User: The target is a LytTR family transcriptional regulator DNA-binding domain-containing protein from Brevibacillus.

Target sequence: MPSFPVVDRKNNCIVYLDTKDVLLVKFARDGNIIFAEGNNQYREFHVLDDWSLFLKPEGFEWIDRGNIVNMNKIESQKNQYVFFNPPYNIKENQVYSTVSRTYINKVTEILRNKK

Starting minibinder: MRRVPADIEGLKEAIKFYEDRLKFFERLYYEEGSITLEELERLRRFTRKIIRYLRREIKKLEEAAQ

Co-folded model of the target and the binder:
């Protein structure tokens, strides 16, 4: 997929995100969507409910209630946590995602098969 | 990473992307059979919501310019 446009209301611009650089998409409790790309995050104030299906052809999966993860970027798993390659930090915090119990085995299998 | 102003032309370009994406999802269903009809309908609804939002933003900008 070509880079896709999202509206960055904070900076009043449209950002074209390359899916190979997007680590995860988070749903915030206020209904906004956060795209984590590299060491940056972009907050869109438009509420959309099917980003997982839209991004699925690009290798994204909904592995936890609020986290859509680029399965091509996962590096390691420690219990219910998934970490990315390369490791990125946003505001000095390492970017990671949680994994629901339903998806733990799927993530483990995918990580084994990447070798 | 490409950044453009969220003006009328930038919003129209974003709409074009999502319109082209609708055509891609139709090909996934009709030509490849890689998604179900239910999945196509969900993708249409979702993508059209984005397009409608962007069109409303254009309309706001056009009204503000008068």
């Amino acid at each position: 997929m070509p880079s896709f446009p999202v509206v960055d209301r904070k900076n009043n611009c449209i950002v074209y995100l390359d899916t190979k650089d997007v680590l995860l998409v988070k749903f915030a409790r206020d209904g906004n969507i956060i795209f984590a790309e590299g060491n940056n995050q972009y907050r869109e104030f438009h509420v959309l409910d099917d980003w997982s299906l839209f991004l699925k052809p690009e290798g994204f999966e909904w592995i936890d209630r609020g986290n859509i993860v680029n399965m091509n970027k996962i590096e390691s798993q420690k219990n219910q946590y998934v970490f990315f390659n390369p490791p990125y930090n946003i505001k000095e915090n390492q970017v990671y995602s949680t994994v629901s119990r339903t998806y733990i085995n799927k993530v483990t299998e995918i990580l084994r098969n990447k070798k | 990473m490409r950044r453009v102003p969220a003006d009328i032309e930038g919003l129209k370009e974003a709409i074009k992307f999502y319109e082209d994406r609708l055509k891609f999802f139709e090909r996934l269903y009709y030509e490849e059979g890689s998604i179900t009809l239910e999945e196509l309908e969900r993708l249409r609804r979702f993508t059209r919501k984005i397009i409608r939002y962007l069109r409303r933003e254009i309309k706001k900008l056009e009204e503000a310019a008068q």

These structures and outcomes are predictions, not measurements, so real binding may differ.

Binder Arg3 forms a salt bridge with target Asp8 and rests against Val15. What does R3H do?

Model: It is expected to make little difference, so the starting design remains the parent, the best so far. His3 keeps the Val15 contact but loses the salt bridge, which therefore seems dispensable.

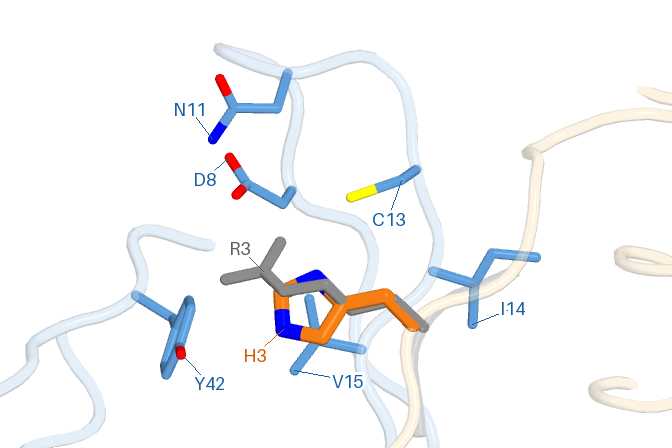
R3H near target Asp8 and Val15, with the old side chain gray, the new one orange and target residues blue. Each close-up shows one of several predicted models, with close polar atoms joined by dashes; the text follows the consensus of the predictions, so the two can differ.

User: What about A14S with F46Y? Ala14 touches target Pro5, and Phe46 sits against target Leu48, Asp50, Trp51 and Phe54.

Model: The pair is predicted to destabilize the complex severely, leaving no reliable binding arrangement. Both add a hydroxyl to largely nonpolar surroundings, which may be costly, though either could be responsible.

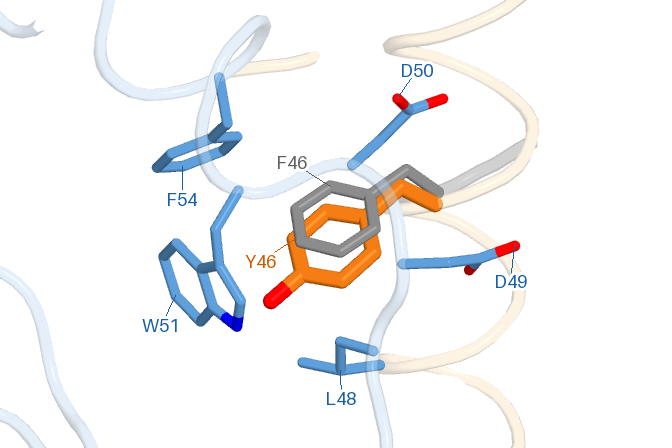
F46Y overlaid on the parent's pose, beside target Leu48, Trp51 and Phe54.

User: Arg2 lies against target Tyr16, and their backbones hydrogen-bond. How does R2K fare?

Model: No real change is predicted, and the parent stays. Lys2 keeps both interactions, as suits a backbone pairing that needs no particular side chain.

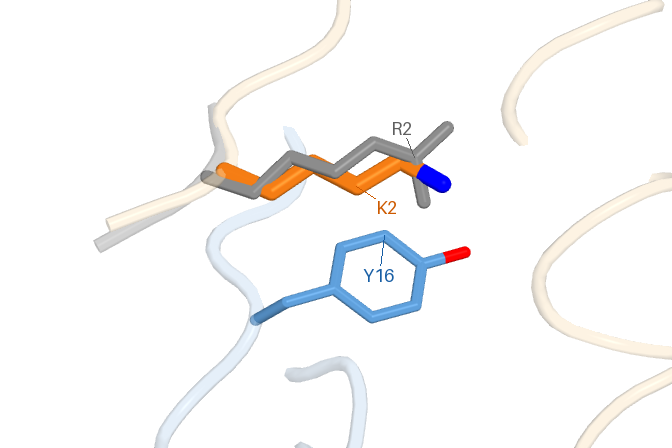
R2K beside target Tyr16.

User: And R21D, where the arginine touches target Met1 and Phe54?

Model: That is expected to hurt. Asp21 only grazes Phe54 and loses Met1, probably because it lacks arginine's long hydrocarbon stem.

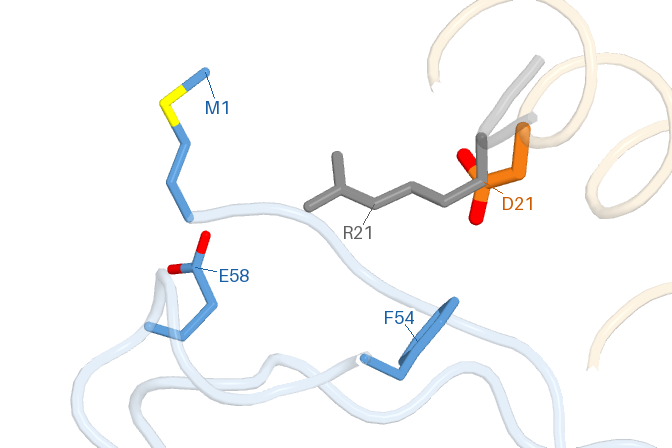
R21D with target Met1, Phe54 and Glu58.

User: Suppose P5K, R21I and Y53W come together. Pro5 brushes target Asn12 through Ile14, Arg21 is as before, and Tyr53 touches target His46 and hydrogen-bonds to Arg9.

Model: This mutant is predicted to destabilize the complex. Lys5 remains peripheral. Trp53 meets target Val7, Phe45 and His46 but drops the hydrogen bond, while Ile21 keeps Phe54 without Met1. Reach may again matter at 21, but no mutation is isolated.

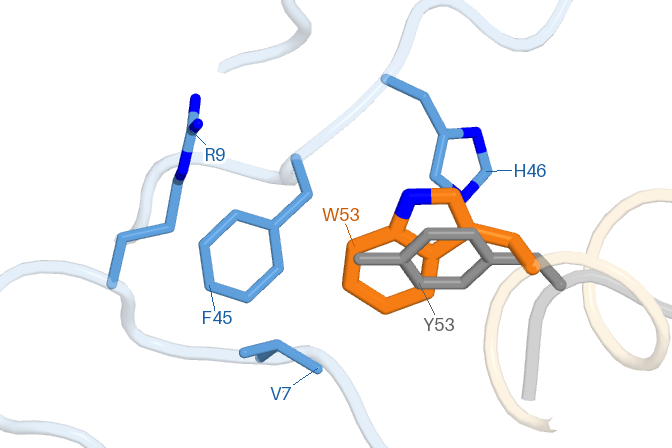
Y53W among target Val7, Arg9, Phe45 and His46.

User: Next are A14T, F17M and R42M. Ala14 meets target Pro5, Phe17 covers target Met1 through Pro5, and Arg42 touches target Leu53 and pairs with Asp50.

Model: Together they are expected to hurt badly, and no dependable pose emerges. Losing a broad aromatic face, losing a salt bridge or crowding Pro5 could each contribute.

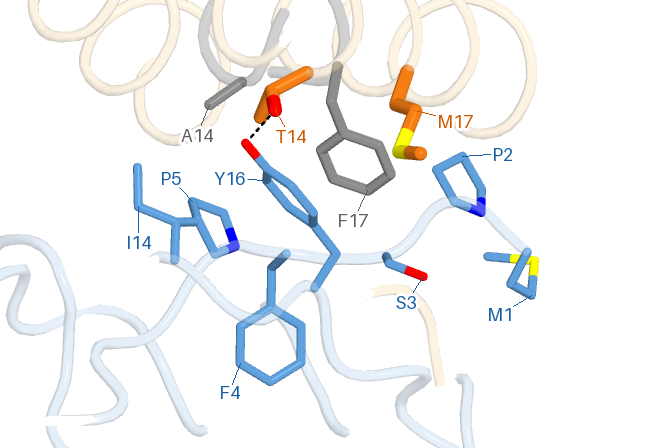
F17M and A14T near target Met1 through Pro5.

User: What of L43E with E57Q? Leu43 packs against target Leu53 and Phe54, and Glu57 forms a salt bridge with target Arg9.

Model: The complex is predicted to be strongly destabilized, with its arrangement uncertain. Placing a charge against two hydrophobic residues is a plausible cause, although the salt bridge is removed too.

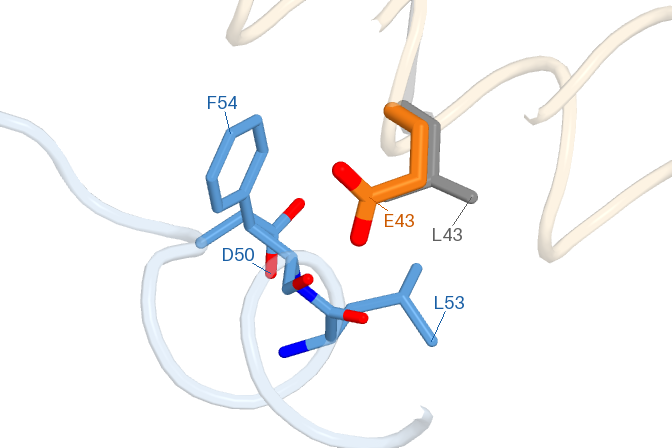
L43E superimposed on the parent's pose, near target Leu53 and Phe54.

User: How about A14M and F46E, changing the alanine on target Pro5 and the ring on target Leu48, Asp50, Trp51 and Phe54?

Model: They are expected to hurt. Met14 adds target Ile14 and Phe45, but binder Tyr18 loses its hydrogen bond to Pro5's backbone. Glu46 keeps Leu48 and hydrogen-bonds to target Asp49's backbone, yet leaves Trp51 and Phe54 and sits near Asp49's negative charge. Repulsion and lost aromatic packing may both count.

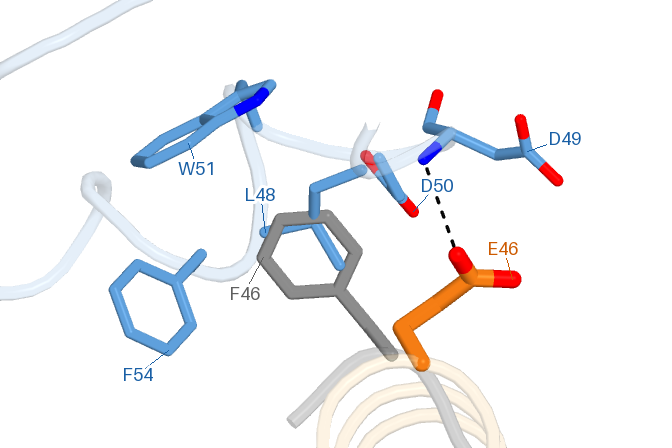
F46E with target Leu48, Asp49, Trp51 and Phe54.

User: Consider R3L, Y18D and L43I. Arg3 meets target Asp8 and Val15, Tyr18 touches target Pro5 and Phe54 while making that hydrogen bond, and Leu43 meets target Leu53 and Phe54.

Model: A large destabilization is predicted. Leu3 keeps only Val15, Ile43 keeps both neighbors, and Asp18 has no stable contact. Since R3H lost the salt bridge harmlessly, removing the tyrosine is the leading suspect, though unproven.

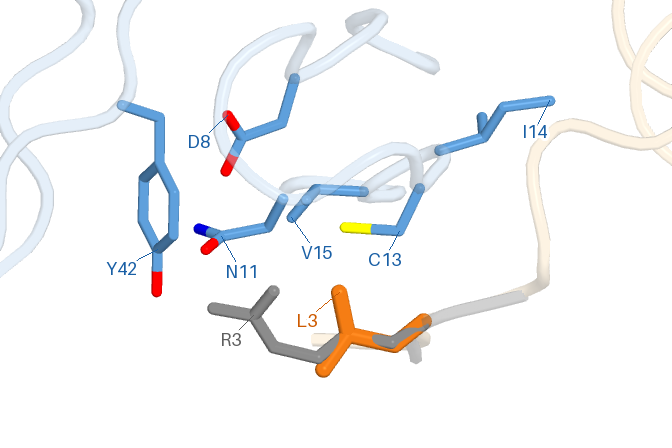
R3L near target Asp8 and Val15.

User: What about K49R with L54Y? Lys49 forms a salt bridge with target Asp49, and Leu54 just grazes target Val7.

Model: This pair is expected to help and becomes the parent. Arg49 rests on target Leu48 instead of pairing with Asp49, and Tyr54 packs against Val7. Elsewhere, binder Met1, Glu13 and Phe24 pick up target Asp18, Tyr16 and Pro57, respectively. Broader packing may explain the gain, but credit is shared.

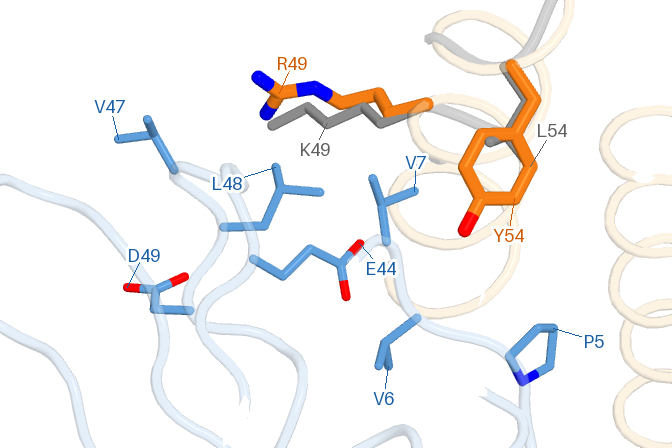
K49R and L54Y near target Val7, Leu48 and Asp49.

User: Now take F25L, L43E and R49I. Phe25 touches target Phe54, Leu43 target Leu53 and Phe54, and Arg49 target Leu48.

Model: These are expected to hurt greatly. Leu25 loses steady contact, Glu43 hardly reaches its neighbors, and Ile49 shifts to target His46. Both mutants containing L43E fare very poorly, suggesting this spot needs a nonpolar residue, though neither tests it alone.

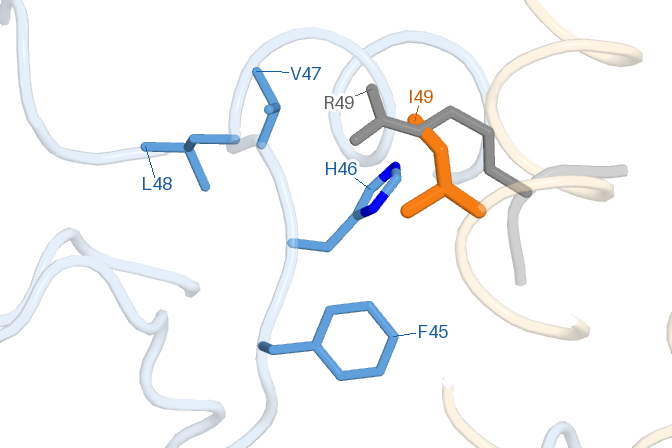
R49I near target His46 and Leu48.

User: In the parent, loop residue Ala6 touches target Asn12 and Cys13. What does A6M do?

Model: It is predicted to stabilize the complex and is carried forward. Met6 keeps both contacts and reaches target Ile14, which binder Tyr54 now meets too, while Val4 moves from Ile14 to target Tyr16. The longer nonpolar side chain probably covers Ile14 better.

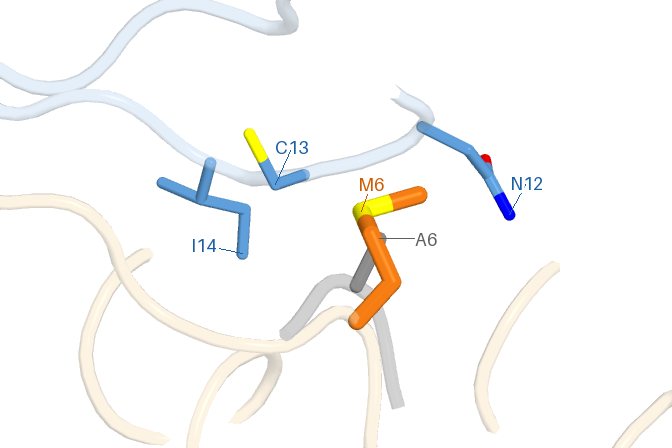
A6M beside target Asn12, Cys13 and Ile14.

User: And M1S, I51V and E57Q? Binder Met1 touches target Val15, Glu37 and Tyr42, with a backbone hydrogen bond to Asp18. Ile51 and Glu57 have no steady target contact in this parent.

Model: The trio is expected to help, giving a new parent. Ser1 keeps the Asp18 bond and trades packing for hydrogen bonds to Glu37 and Tyr42. Val51 and Gln57 make no lasting contact, so a small hydroxyl suiting those polar partners is the likeliest explanation, though not isolated.

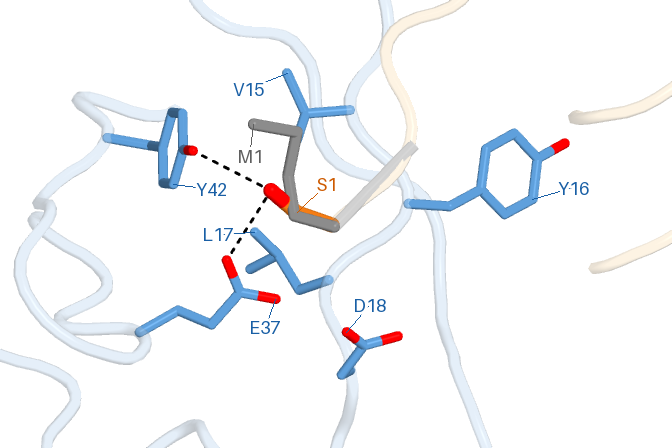
M1S with target Asp18, Glu37 and Tyr42.

User: Val4 pairs backbones with target Ile14 and leans on Tyr16. What happens with V4T?

Model: The predicted effect is neutral, so Val4 stays. Threonine retains both interactions, presumably because its similar branched shape suits a strand.

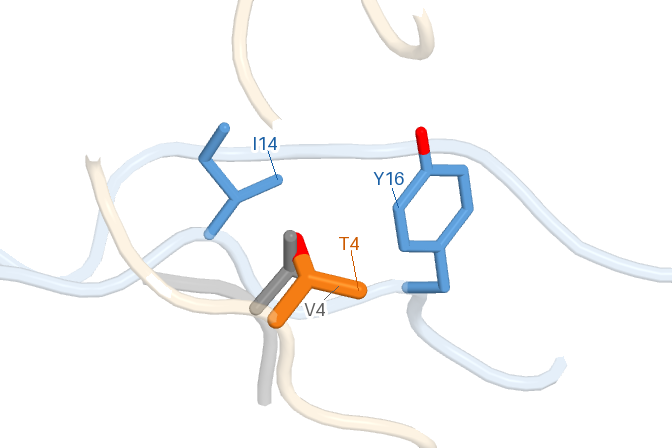
V4T beside target Ile14 and Tyr16.

User: What about F46A with R49N? Both old residues touch target Leu48, and Phe46 also meets Asp50, Trp51 and Phe54.

Model: Destabilization is predicted. Ala46 keeps only Asp50 and Phe54, Asn49 loses steady contact, and binder Ile50 also leaves Leu48. The smaller side chains probably leave this hydrophobic patch underfilled.

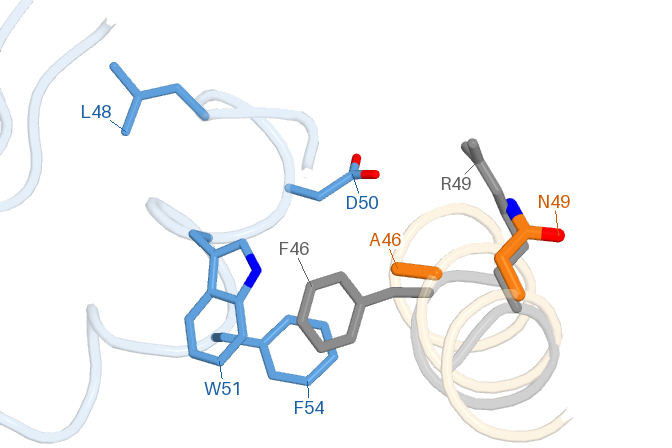
F46A and R49N near target Leu48, Trp51 and Phe54.

User: Phe24 rests on target Pro57. How does F24W compare?

Model: It is expected to change little, and the parent is kept. Trp24 also rests on Pro57, so the larger ring apparently adds nothing useful.

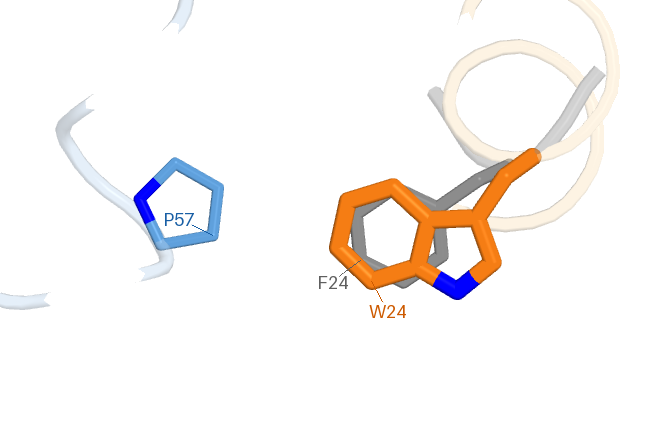
F24W beside target Pro57.

User: Which design is best overall, and what does this target want?

Model: The best carries K49R, L54Y, A6M, M1S, I51V and E57Q. Its predicted complex is far better than the starting one, with a confidently modelled interface.

Final sequence: SRRVPMDIEGLKEAIKFYEDRLKFFERLYYEEGSITLEELERLRRFTRRIVRYYRRQIKKLEEAAQ

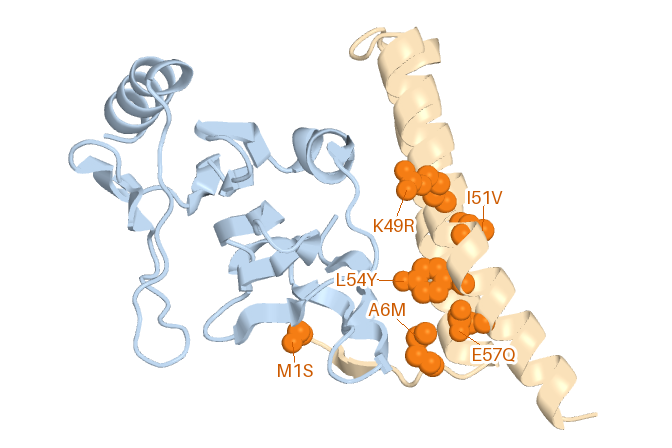
The final complex, with the target pale blue, the binder pale orange and side chains differing from the start as orange spheres.

The predictions favor a binder strand that pairs with target Ile14 and Tyr16, tolerating similar side chains at binder positions 2 and 4. Beside it, they favor methionine at 6 over Ile14, and probably serine at 1 for target Glu37 and Tyr42.

On the helices, they favor hydrophobic coverage: Phe17 and Tyr18 around target Pro5, Phe25 and Leu43 on target Phe54, and Phe46 against target Leu48, Trp51 and Phe54. Long arginines suit 21, 42 and 49, an aromatic ring suits 24 and 54, and alanine is the safest choice at 14.

They argue against acidic residues at binder positions 18, 21, 43 and 46, and against shrinking the central aromatics or adding a hydroxyl to Phe46. Of these warnings, only the one for position 21 rests on a mutation tested alone.